Client: The site offers an exposed tryptophan among histidines and cysteines, a strand with backbone groups available for pairing, and a highly charged helix. How does one nanobody suit all three? The target is an FLZ-type domain-containing protein from metagenomes, possibly just one domain of it.

The target sequence is MDIPMTKTTEIPVHCWHCGEQFYIEIANVTAGKLFCSDKCREDNLKDEIKIEKERREKEYSNEKTNHPN

The starting nanobody is EVQLLESGGGLVQPGGSLRLSCAASGRTDSILRDGWFRQAPGKGREFVATIKVVGGNTYYGDSVKGRFTISRDNSKNTAYLQMNSLRAEDTAVYYCAAIDEYRYRFPRSEYYNYWGQGTQVTVSS

A model of the two together, with the target as the first chain:
């Protein structure tokens, strides 16, 4: 734990969105999703928002059909 | 817990096609990514293809790019591997796998939490 150059060492990882390999400084690796570009990050977020919106709309429709006053 | 069940393996001639299926059951909502791997006799497990559940983005190993297509039917929780222009070197046991956590090394088999039993694909005259 006493080698400061490890903070500048890059490692190969894969973009969660497009799958392509890219290099990132090891200090920037997180437990979450990694993206090779802001575009991939934004596109993944758009996909996640779209799926969540569709899920909520489906749940709302099911609730109305389950309350047949 | 997720259970994966593969089907569609068999014997096929060079240049032929075959379609593999991987049906998931159990806590399928937890699946973030499906993958296909293969293992030929005496060799290590090779990454073939992966598909992201949200958005459907795909990524392929170099040896199959352009010949194989991974897809997913989210309503059936089933992943598919369409294999075209098959060659003798494609002979292997094919495994489907799934990830339920975010991983930045998802072409590596050790990061997949769930595995099918394997299905044999044999490409021979």
């Amino acid at each position: 734990m006493d080698i400061p150059m490890t903070k500048t060492t890059e490692i190969p990882v894969h973009c969660w969105h497009c799958g392509e390999q890219f290099y990132i400084e090891i200090a920037n690796v997180t437990a979450g999703k990694l993206f090779c570009s802001d575009k991939c990050r934004e596109d993944n977020l758009k996909d996640e928002i779209k799926i969540e919106k569709e899920r909520r709309e489906k749940e709302y429709s099911n609730e109305k059909t389950n309350h047949p006053n | 817990e997720v259970q994966l069940l593969e089907s569609g393996g068999g014997l096929v001639q060079p240049g032929g096609s075959l379609r593999l299926s991987c049906a998931a059951s159990g806590r399928t909502d937890s699946i973030l990514r499906d993958g296909w791997f293969r293992q030929a006799p005496g060799k290590g497990r090779e990454f073939v293809a992966t598909i992201k559940v949200v958005g459907g983005n795909t990524y392929y190993g170099d040896s199959v790019k352009g010949r194989f297509t991974i897809s997913r039917d989210n309503s059936k929780n089933t992943a598919y591997l369409q294999m075209n222009s098959l060659r003798a070197e494609d002979t292997a046991v094919y495994y489907c796998a799934a990830i339920d956590e975010y991983r930045y090394r998802f072409p590596r088999s050790e990061y997949y939490n769930y595995w099918g039993q394997g299905t044999q694909v044999t490409v021979s005259s």

Consultant: We can compare each variant with the parent, the best design so far. All structures and binding outcomes here are computer predictions, not measurements. Changes are always in the binder, and numbering runs sequentially along each chain.

Client: Take leucine 32 to tryptophan in CDR1, with arginine 103 to asparagine and arginine 105 to leucine in CDR3. Leu32 rests on target Trp16, Arg103 grazes it, and Arg105 brushes target Ile11 and Pro12.

Consultant: The variant ranks worse. It has no reliable pose, so its contacts cannot tell us which change is responsible.

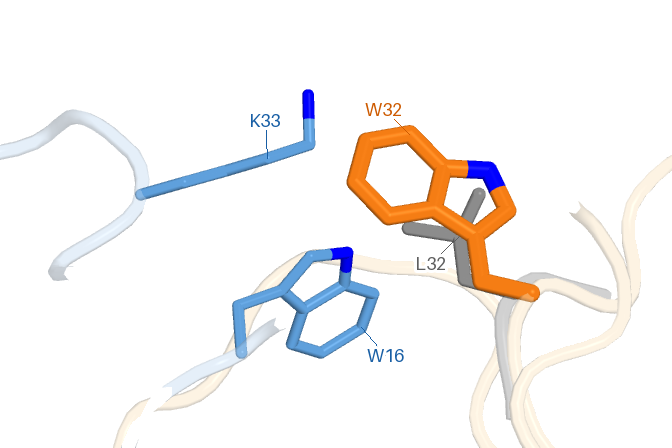
Leucine 32 to tryptophan near target Trp16 and Lys33, with the old side chain gray, the new one orange and target residues blue. Each close-up shows one of several predicted models, with close polar atoms joined by dashes; the text counts only contacts that most of the models share.

Client: What about leucine 32 to lysine, beside target Trp16, with asparagine 57 to threonine in CDR2, where Asn57 lies against target His17?

Consultant: Predicted affinity increases, and this becomes the parent. Lys32 still covers Trp16, while Thr57 keeps the His17 contact and adds a hydrogen bond to its backbone. That bond may explain the gain, although either change could contribute.

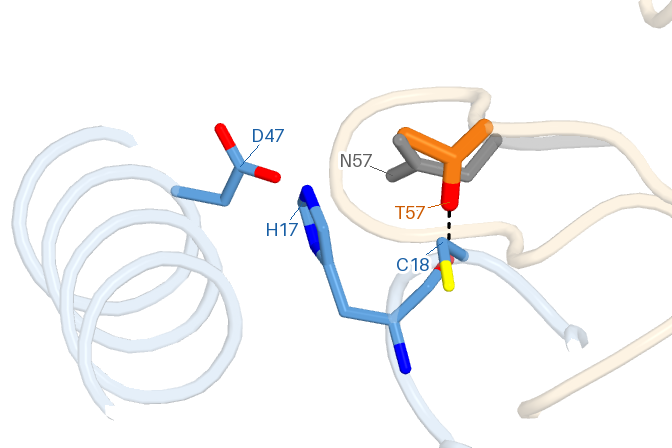
Asparagine 57 to threonine near target His17, Cys18 and Asp47.

Client: Consider arginine 33 to isoleucine, lysine 52 to valine and tyrosine 102 to leucine. All three touch target Trp16, and Arg33 hydrogen-bonds to its backbone. Lys52 also touches target His17, hydrogen-bonds to Asn44 and forms a salt bridge with Asp47. Tyr102 reaches target Gly32 and Lys33.

Consultant: This is predicted to destabilize the complex greatly, and no dependable pose emerges. Hydrocarbon side chains cannot make those polar bonds, which is a plausible cause.

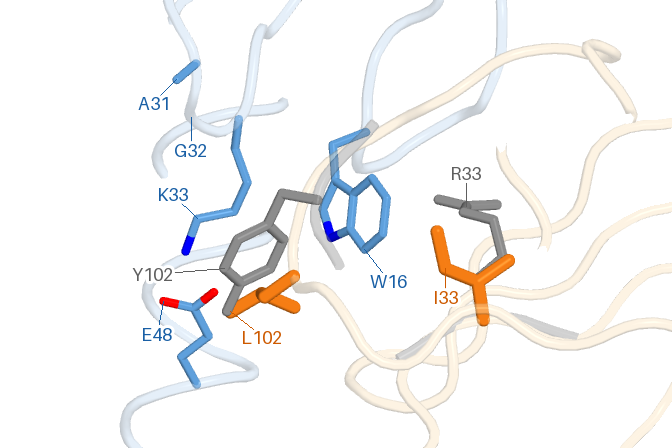
Tyrosine 102 to leucine and arginine 33 to isoleucine, overlaid on the parent's pose near target Trp16, Gly32 and Lys33.

Client: And glycine 55 to arginine with arginine 105 to glutamine? Gly55 skims target Asp47, and Arg105 lightly meets target Ile11, Pro12 and His14.

Consultant: The pair ranks far worse, with the binder's placement uncertain. Such light contacts explain little, though the CDR2 loop may depend on glycine's backbone freedom.

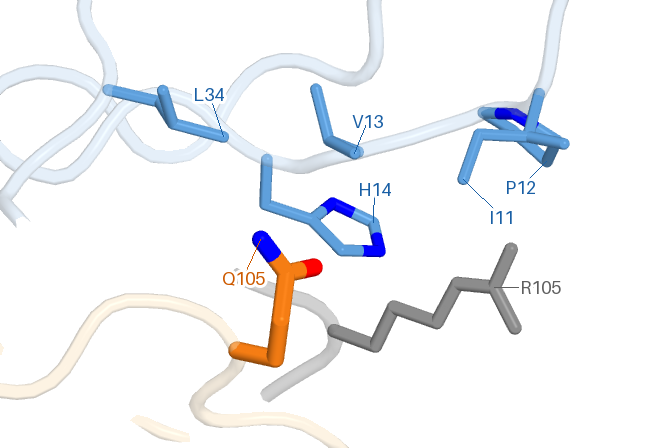
Arginine 105 to glutamine near target Ile11, Pro12 and His14.

Client: Suppose we change tyrosine 59 to methionine and tyrosine 102 to phenylalanine. Tyr59 lies across target His14, Gly19 and Glu20, and Tyr102 across target Trp16, Gly32 and Lys33.

Consultant: That is expected to hurt. Met59 no longer reaches Glu20, and Phe102 loses Gly32. The reduced coverage may be the cost, but the two effects cannot be separated.

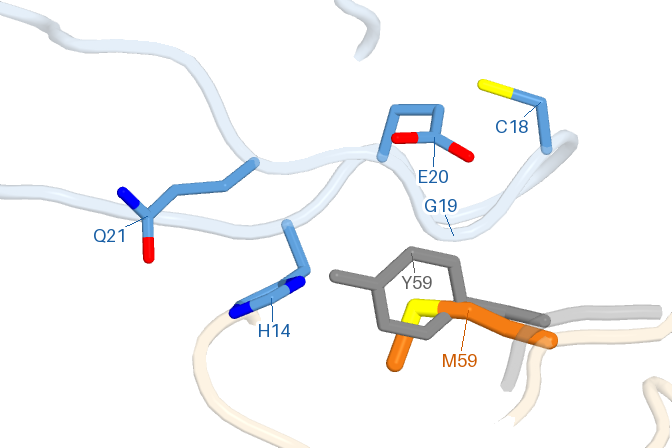
Tyrosine 59 to methionine near target His14, Gly19 and Glu20.

Client: How about tyrosine 102 to proline alone, at that same Trp16, Gly32 and Lys33 patch of the target?

Consultant: It is predicted to be harmful. Pro102 touches the same residues, so the contacts offer no clear explanation. In this parent, a small ring may cover them less well.

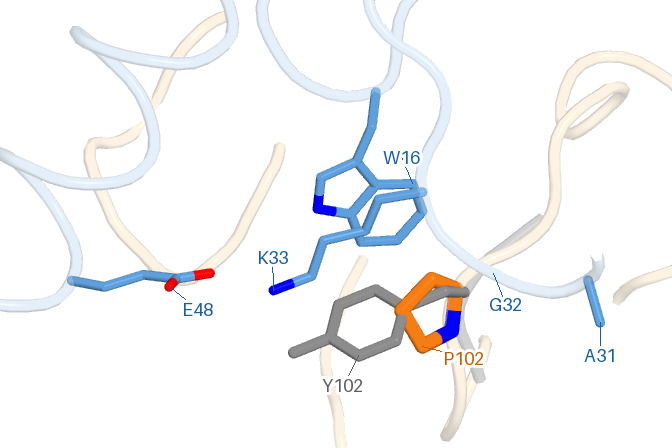
Tyrosine 102 to proline near target Trp16, Gly32 and Lys33.

Client: What happens with valine 54 to alanine? Val54, in CDR2, sits against Asp47, Glu48 and Ile51 on the target's helix.

Consultant: The change is predicted to stabilize the complex and is carried forward. Ala54 keeps those neighbors, and binder Asp29 in CDR1 now rests against target Arg55, forming a salt bridge and a backbone hydrogen bond. The smaller side chain probably lets the helix settle closer, bringing those opposite charges together.

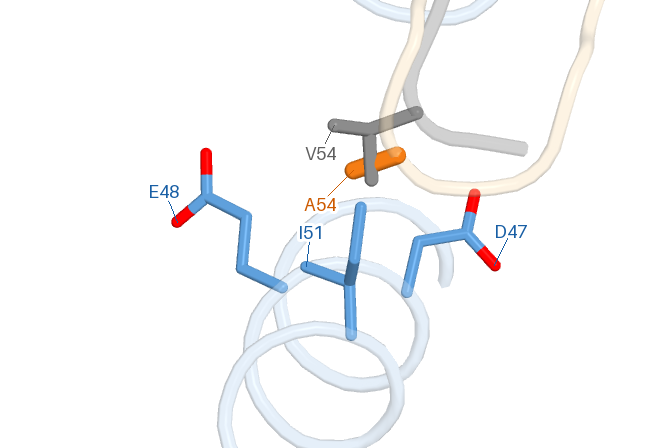
Valine 54 to alanine near target Asp47, Glu48 and Ile51.

Client: Try lysine 52 to arginine, glycine 55 to tyrosine and tyrosine 104 to threonine. Lys52 bonds to target Asn44 and Asp47, which Gly55 skims. Tyr104 nestles against target Val13, Val29 and Leu34, and pairs backbone to backbone with target His14.

Consultant: Predicted affinity decreases sharply, and the pose is unresolved. Threonine probably cannot fill that hydrophobic patch, while extra bulk at 52 and 55 could crowd CDR2.

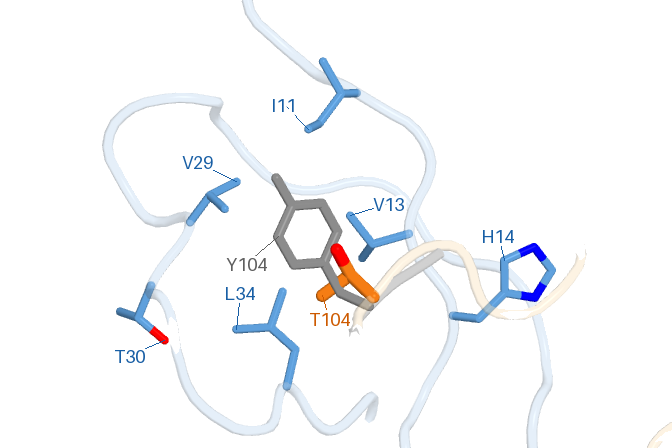
Tyrosine 104 to threonine, overlaid on the parent's pose near target Val13, His14, Val29 and Leu34.

Client: What of arginine 105 to leucine with proline 107 to isoleucine? In this parent, Arg105 hydrogen-bonds to the backbone of target Pro12, and Pro107 leans on target His14.

Consultant: Together they are predicted to be harmless, with no real gain, so the parent stays. Leu105 trades the hydrogen bond for contact with target Val13, perhaps an even exchange, and Ile107 still meets His14.

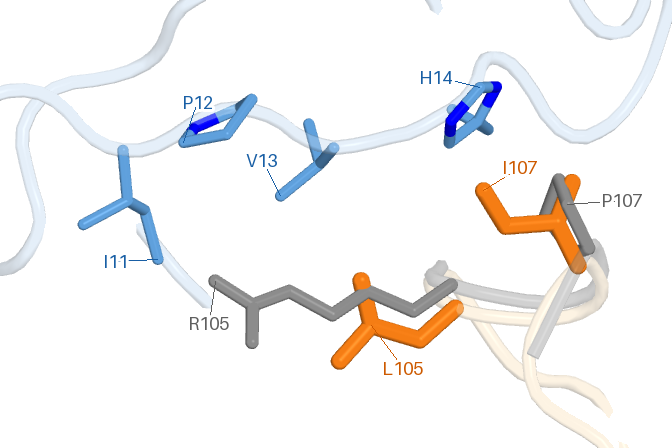
Arginine 105 to leucine and proline 107 to isoleucine near target Pro12, Val13 and His14.

Client: Now arginine 33 to methionine, alanine 54 to asparagine and threonine 58 to tyrosine. Arg33 holds target Trp16, Ala54 faces the helix, and Thr58 just reaches target Cys18.

Consultant: This variant ranks much worse and yields no trustworthy pose. Methionine cannot donate arginine's side-chain hydrogen bond, and asparagine may crowd the helix, though neither effect is isolated.

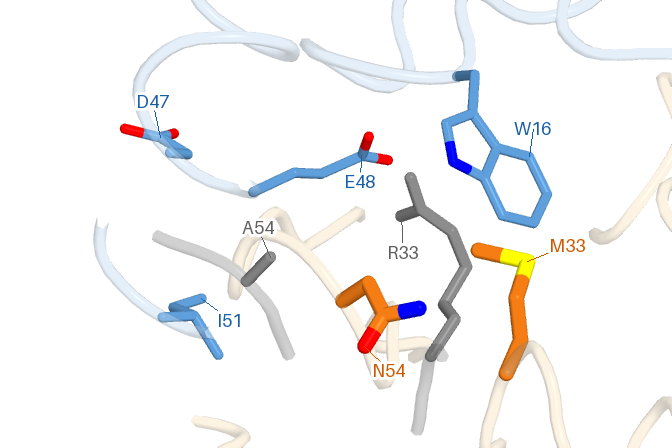
Alanine 54 to asparagine and arginine 33 to methionine near target Trp16, Asp47, Glu48 and Ile51.

Client: And alanine 54 to isoleucine with threonine 57 to asparagine? Ala54 touches target Asp47, Glu48 and Ile51, while Thr57 bonds to the backbone of target His17.

Consultant: They are expected to hurt badly. Ile54 keeps the same neighbors and Asn57 hydrogen-bonds to His17, but the backbone bond goes, as does binder Asp29's hold on target Arg55. This fits the idea that bulk at 54 holds the helix away, although Asn57 may share the blame.

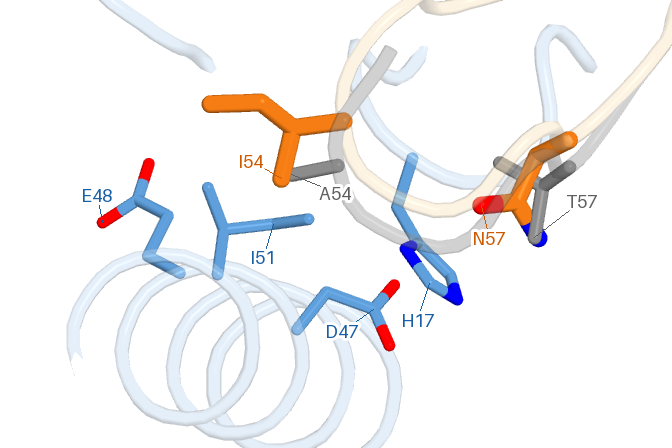
Alanine 54 to isoleucine and threonine 57 to asparagine near target His17, Asp47, Glu48 and Ile51.

Client: Take lysine 32 to tryptophan by itself. Lys32 lies along target Trp16.

Consultant: Predicted affinity decreases. Trp32 still touches Trp16 but gains no new partner. A slender, flexible chain may fit here better than a broad ring, and its positive charge may suit the nearby target Glu48.

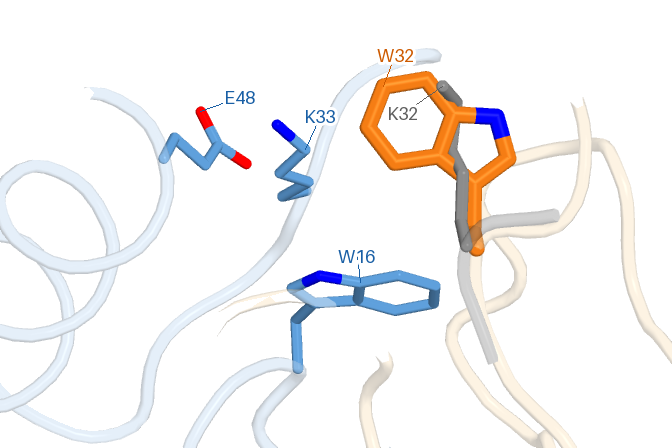
Lysine 32 to tryptophan near target Trp16, Lys33 and Glu48.

Client: What about alanine 54 to tryptophan, against the target's helix, with tyrosine 59 to isoleucine, over target His14, Gly19 and Glu20?

Consultant: The combination is predicted to be very harmful, with no convincing placement of the binder. Tryptophan probably overfills the space at 54, and isoleucine lacks tyrosine's flat face.

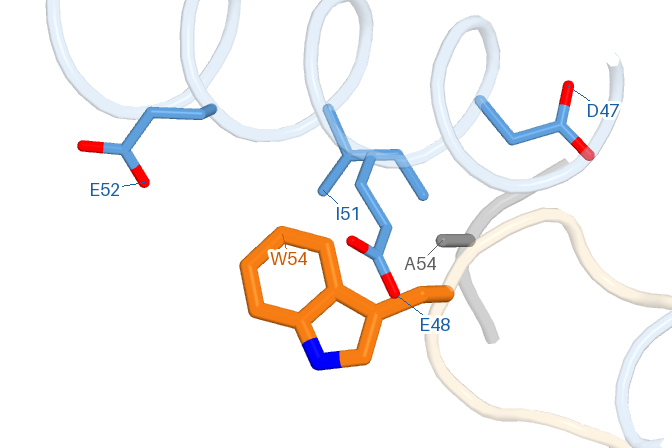
Alanine 54 to tryptophan near target Asp47, Glu48 and Ile51.

Client: Consider threonine 57 to asparagine with phenylalanine 106 to tyrosine. Thr57 bonds to the target's His17 backbone, and Phe106 fits against target His14, Cys15, Trp16 and Gly19.

Consultant: That is predicted to destabilize the complex severely. Asn57 touches His17 without a hydrogen bond. Tyr106 keeps His14 and Trp16 and bonds to the Cys15 backbone, but loses its snug contact with Cys15 and Gly19. The hydroxyl may displace the ring, though the lost bond at 57 could matter as much.

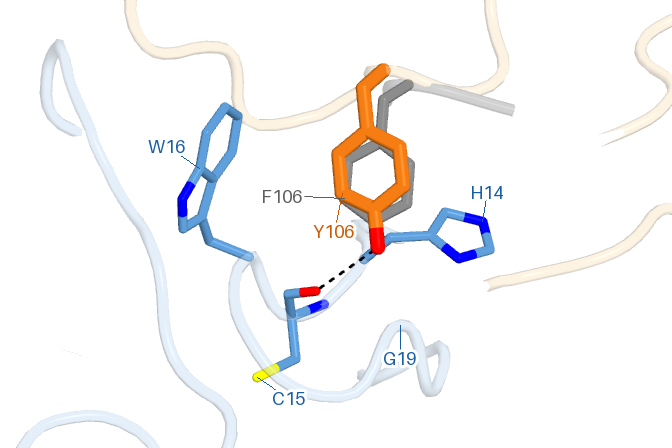
Phenylalanine 106 to tyrosine near target His14, Cys15, Trp16 and Gly19.

Client: How do valine 53 to isoleucine and glutamate 101 to proline fare? Val53 grazes target Ile51 and Arg55, and Glu101 brushes target Trp16.

Consultant: They rank worse. Ile53 grazes only Ile51, Pro101 has no consistent target contact, and binder Asp29 lets go of target Arg55. Even peripheral residues may help position the loops for that salt bridge.

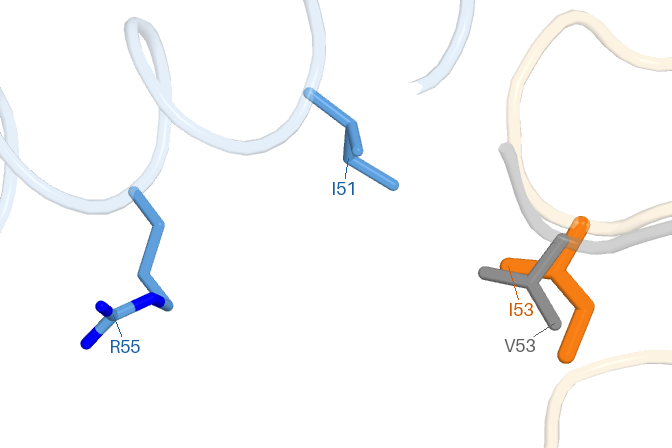
Valine 53 to isoleucine near target Ile51 and Arg55.

Client: And arginine 103 to leucine? Arg103 has only a glancing contact with target Trp16.

Consultant: Predicted affinity is essentially unchanged, and the parent stays. Leu103 skims target Trp16 and Gly32, while binder Arg105 loses its bond to target Pro12. Neither that bond nor the charge at 103 seems essential.

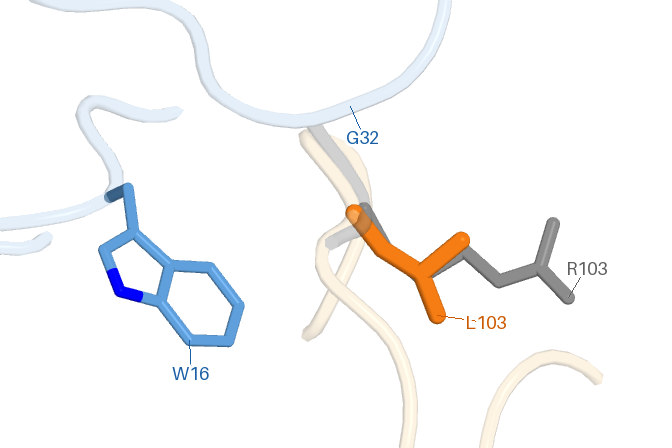
Arginine 103 to leucine near target Trp16 and Gly32.

Client: Try arginine 33 to isoleucine, threonine 57 to serine and phenylalanine 106 to leucine. Arg33 and Thr57 bond to the target backbone at Trp16 and His17, respectively, and Phe106 covers target His14, Cys15, Trp16 and Gly19.

Consultant: The variant ranks far worse, and its pose cannot be trusted. Serine retains a hydroxyl, so I suspect the lost arginine bond or aromatic ring more.

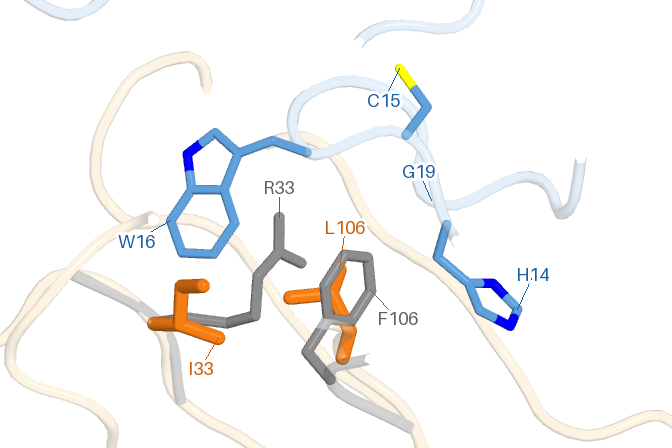
Phenylalanine 106 to leucine and arginine 33 to isoleucine, overlaid on the parent's pose near target His14, Cys15, Trp16 and Gly19.

Client: What about tyrosine 102 to proline, arginine 103 to histidine and proline 107 to isoleucine? Tyr102 covers target Trp16, Gly32 and Lys33, Arg103 grazes Trp16, and Pro107 meets target His14.

Consultant: These are predicted to be helpful, and the variant becomes the parent. Pro102 keeps Trp16 and Lys33, His103 brushes Trp16 and Gly32, and Ile107 stays on His14. Binder Tyr104 gains a backbone-to-backbone hydrogen bond with target Gly32, suggesting a reshaped CDR3. Proline alone ranked worse in an earlier parent, so its effect seems to depend on context, and the credit belongs to the combination.

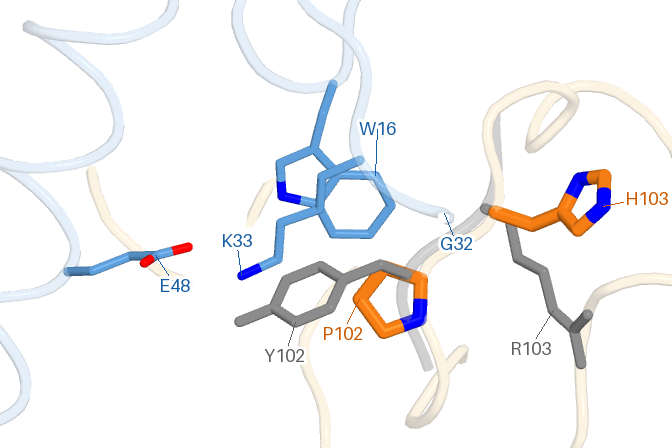
Tyrosine 102 to proline and arginine 103 to histidine near target Trp16, Gly32 and Lys33.

Client: And glycine 55 to asparagine alone, where Gly55 skims target Asp47?

Consultant: Predicted affinity decreases steeply. Binder Asn55 and Lys52 gain hydrogen bonds to target His17, and binder Thr57 and Tyr104 settle against target Cys18 and Gly32, respectively. Yet binder Asp29 loses target Arg55. A side chain at 55 may shift the binder's seating, costing more than the new contacts repay.

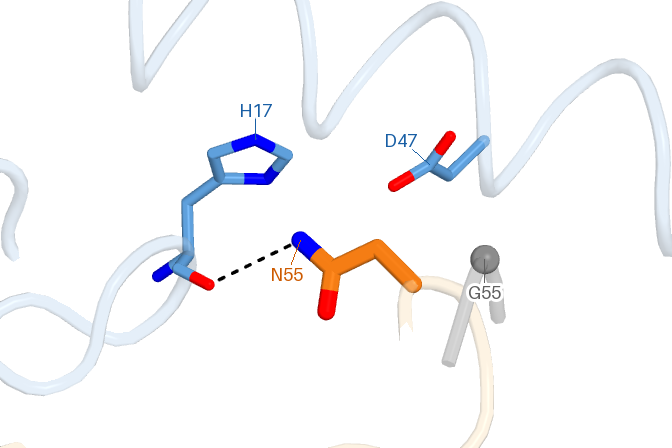
Glycine 55 to asparagine near target His17 and Asp47.

Client: Which design comes out best overall?

Consultant: The one carrying Lys32, Ala54, Thr57, Pro102, His103 and Ile107. It ranks far better than the start and has a confidently predicted interface, although binder Asp29 sits near the like-charged target Glu59.

Its sequence is EVQLLESGGGLVQPGGSLRLSCAASGRTDSIKRDGWFRQAPGKGREFVATIKVAGGTTYYGDSVKGRFTISRDNSKNTAYLQMNSLRAEDTAVYYCAAIDEPHYRFIRSEYYNYWGQGTQVTVSS

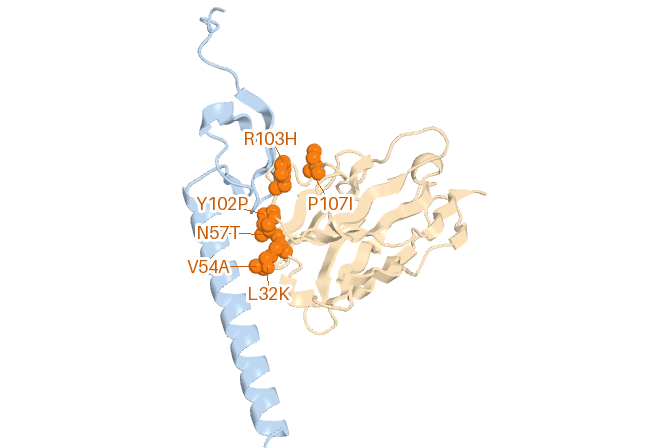
The final complex, with the target pale blue, the binder pale orange and side chains that differ from the start as orange spheres.

Client: So what does this target want from a binder?

Consultant: The predictions favor surrounding target Trp16 and His17 with the long, positive side chains of binder Lys32, Arg33 and Lys52, plus Thr57's hydroxyl for the target backbone. Lys52 also reaches target Asn44 and Asp47. Binder Tyr59 and Phe106 provide flat rings around target His14 and Gly19, while Tyr104 covers the target's Val13, Val29 and Leu34 patch and pairs with its backbone. Evidence for most of these comes from contacts and grouped changes, so their individual worth is uncertain.

At the helix, the predictions favor small residues, Ala54 and Gly55, which appear to let binder Asp29 reach target Arg55. Positions 103, 105 and 107 look more tolerant, and Pro102 is favored only in combination, here with His103 and Ile107. They disfavor tryptophan at 32, bulk at 54 or 55, hydrocarbon replacements for the bonding side chains at 33 and 52, and new contacts that come at the expense of the salt bridge to target Arg55.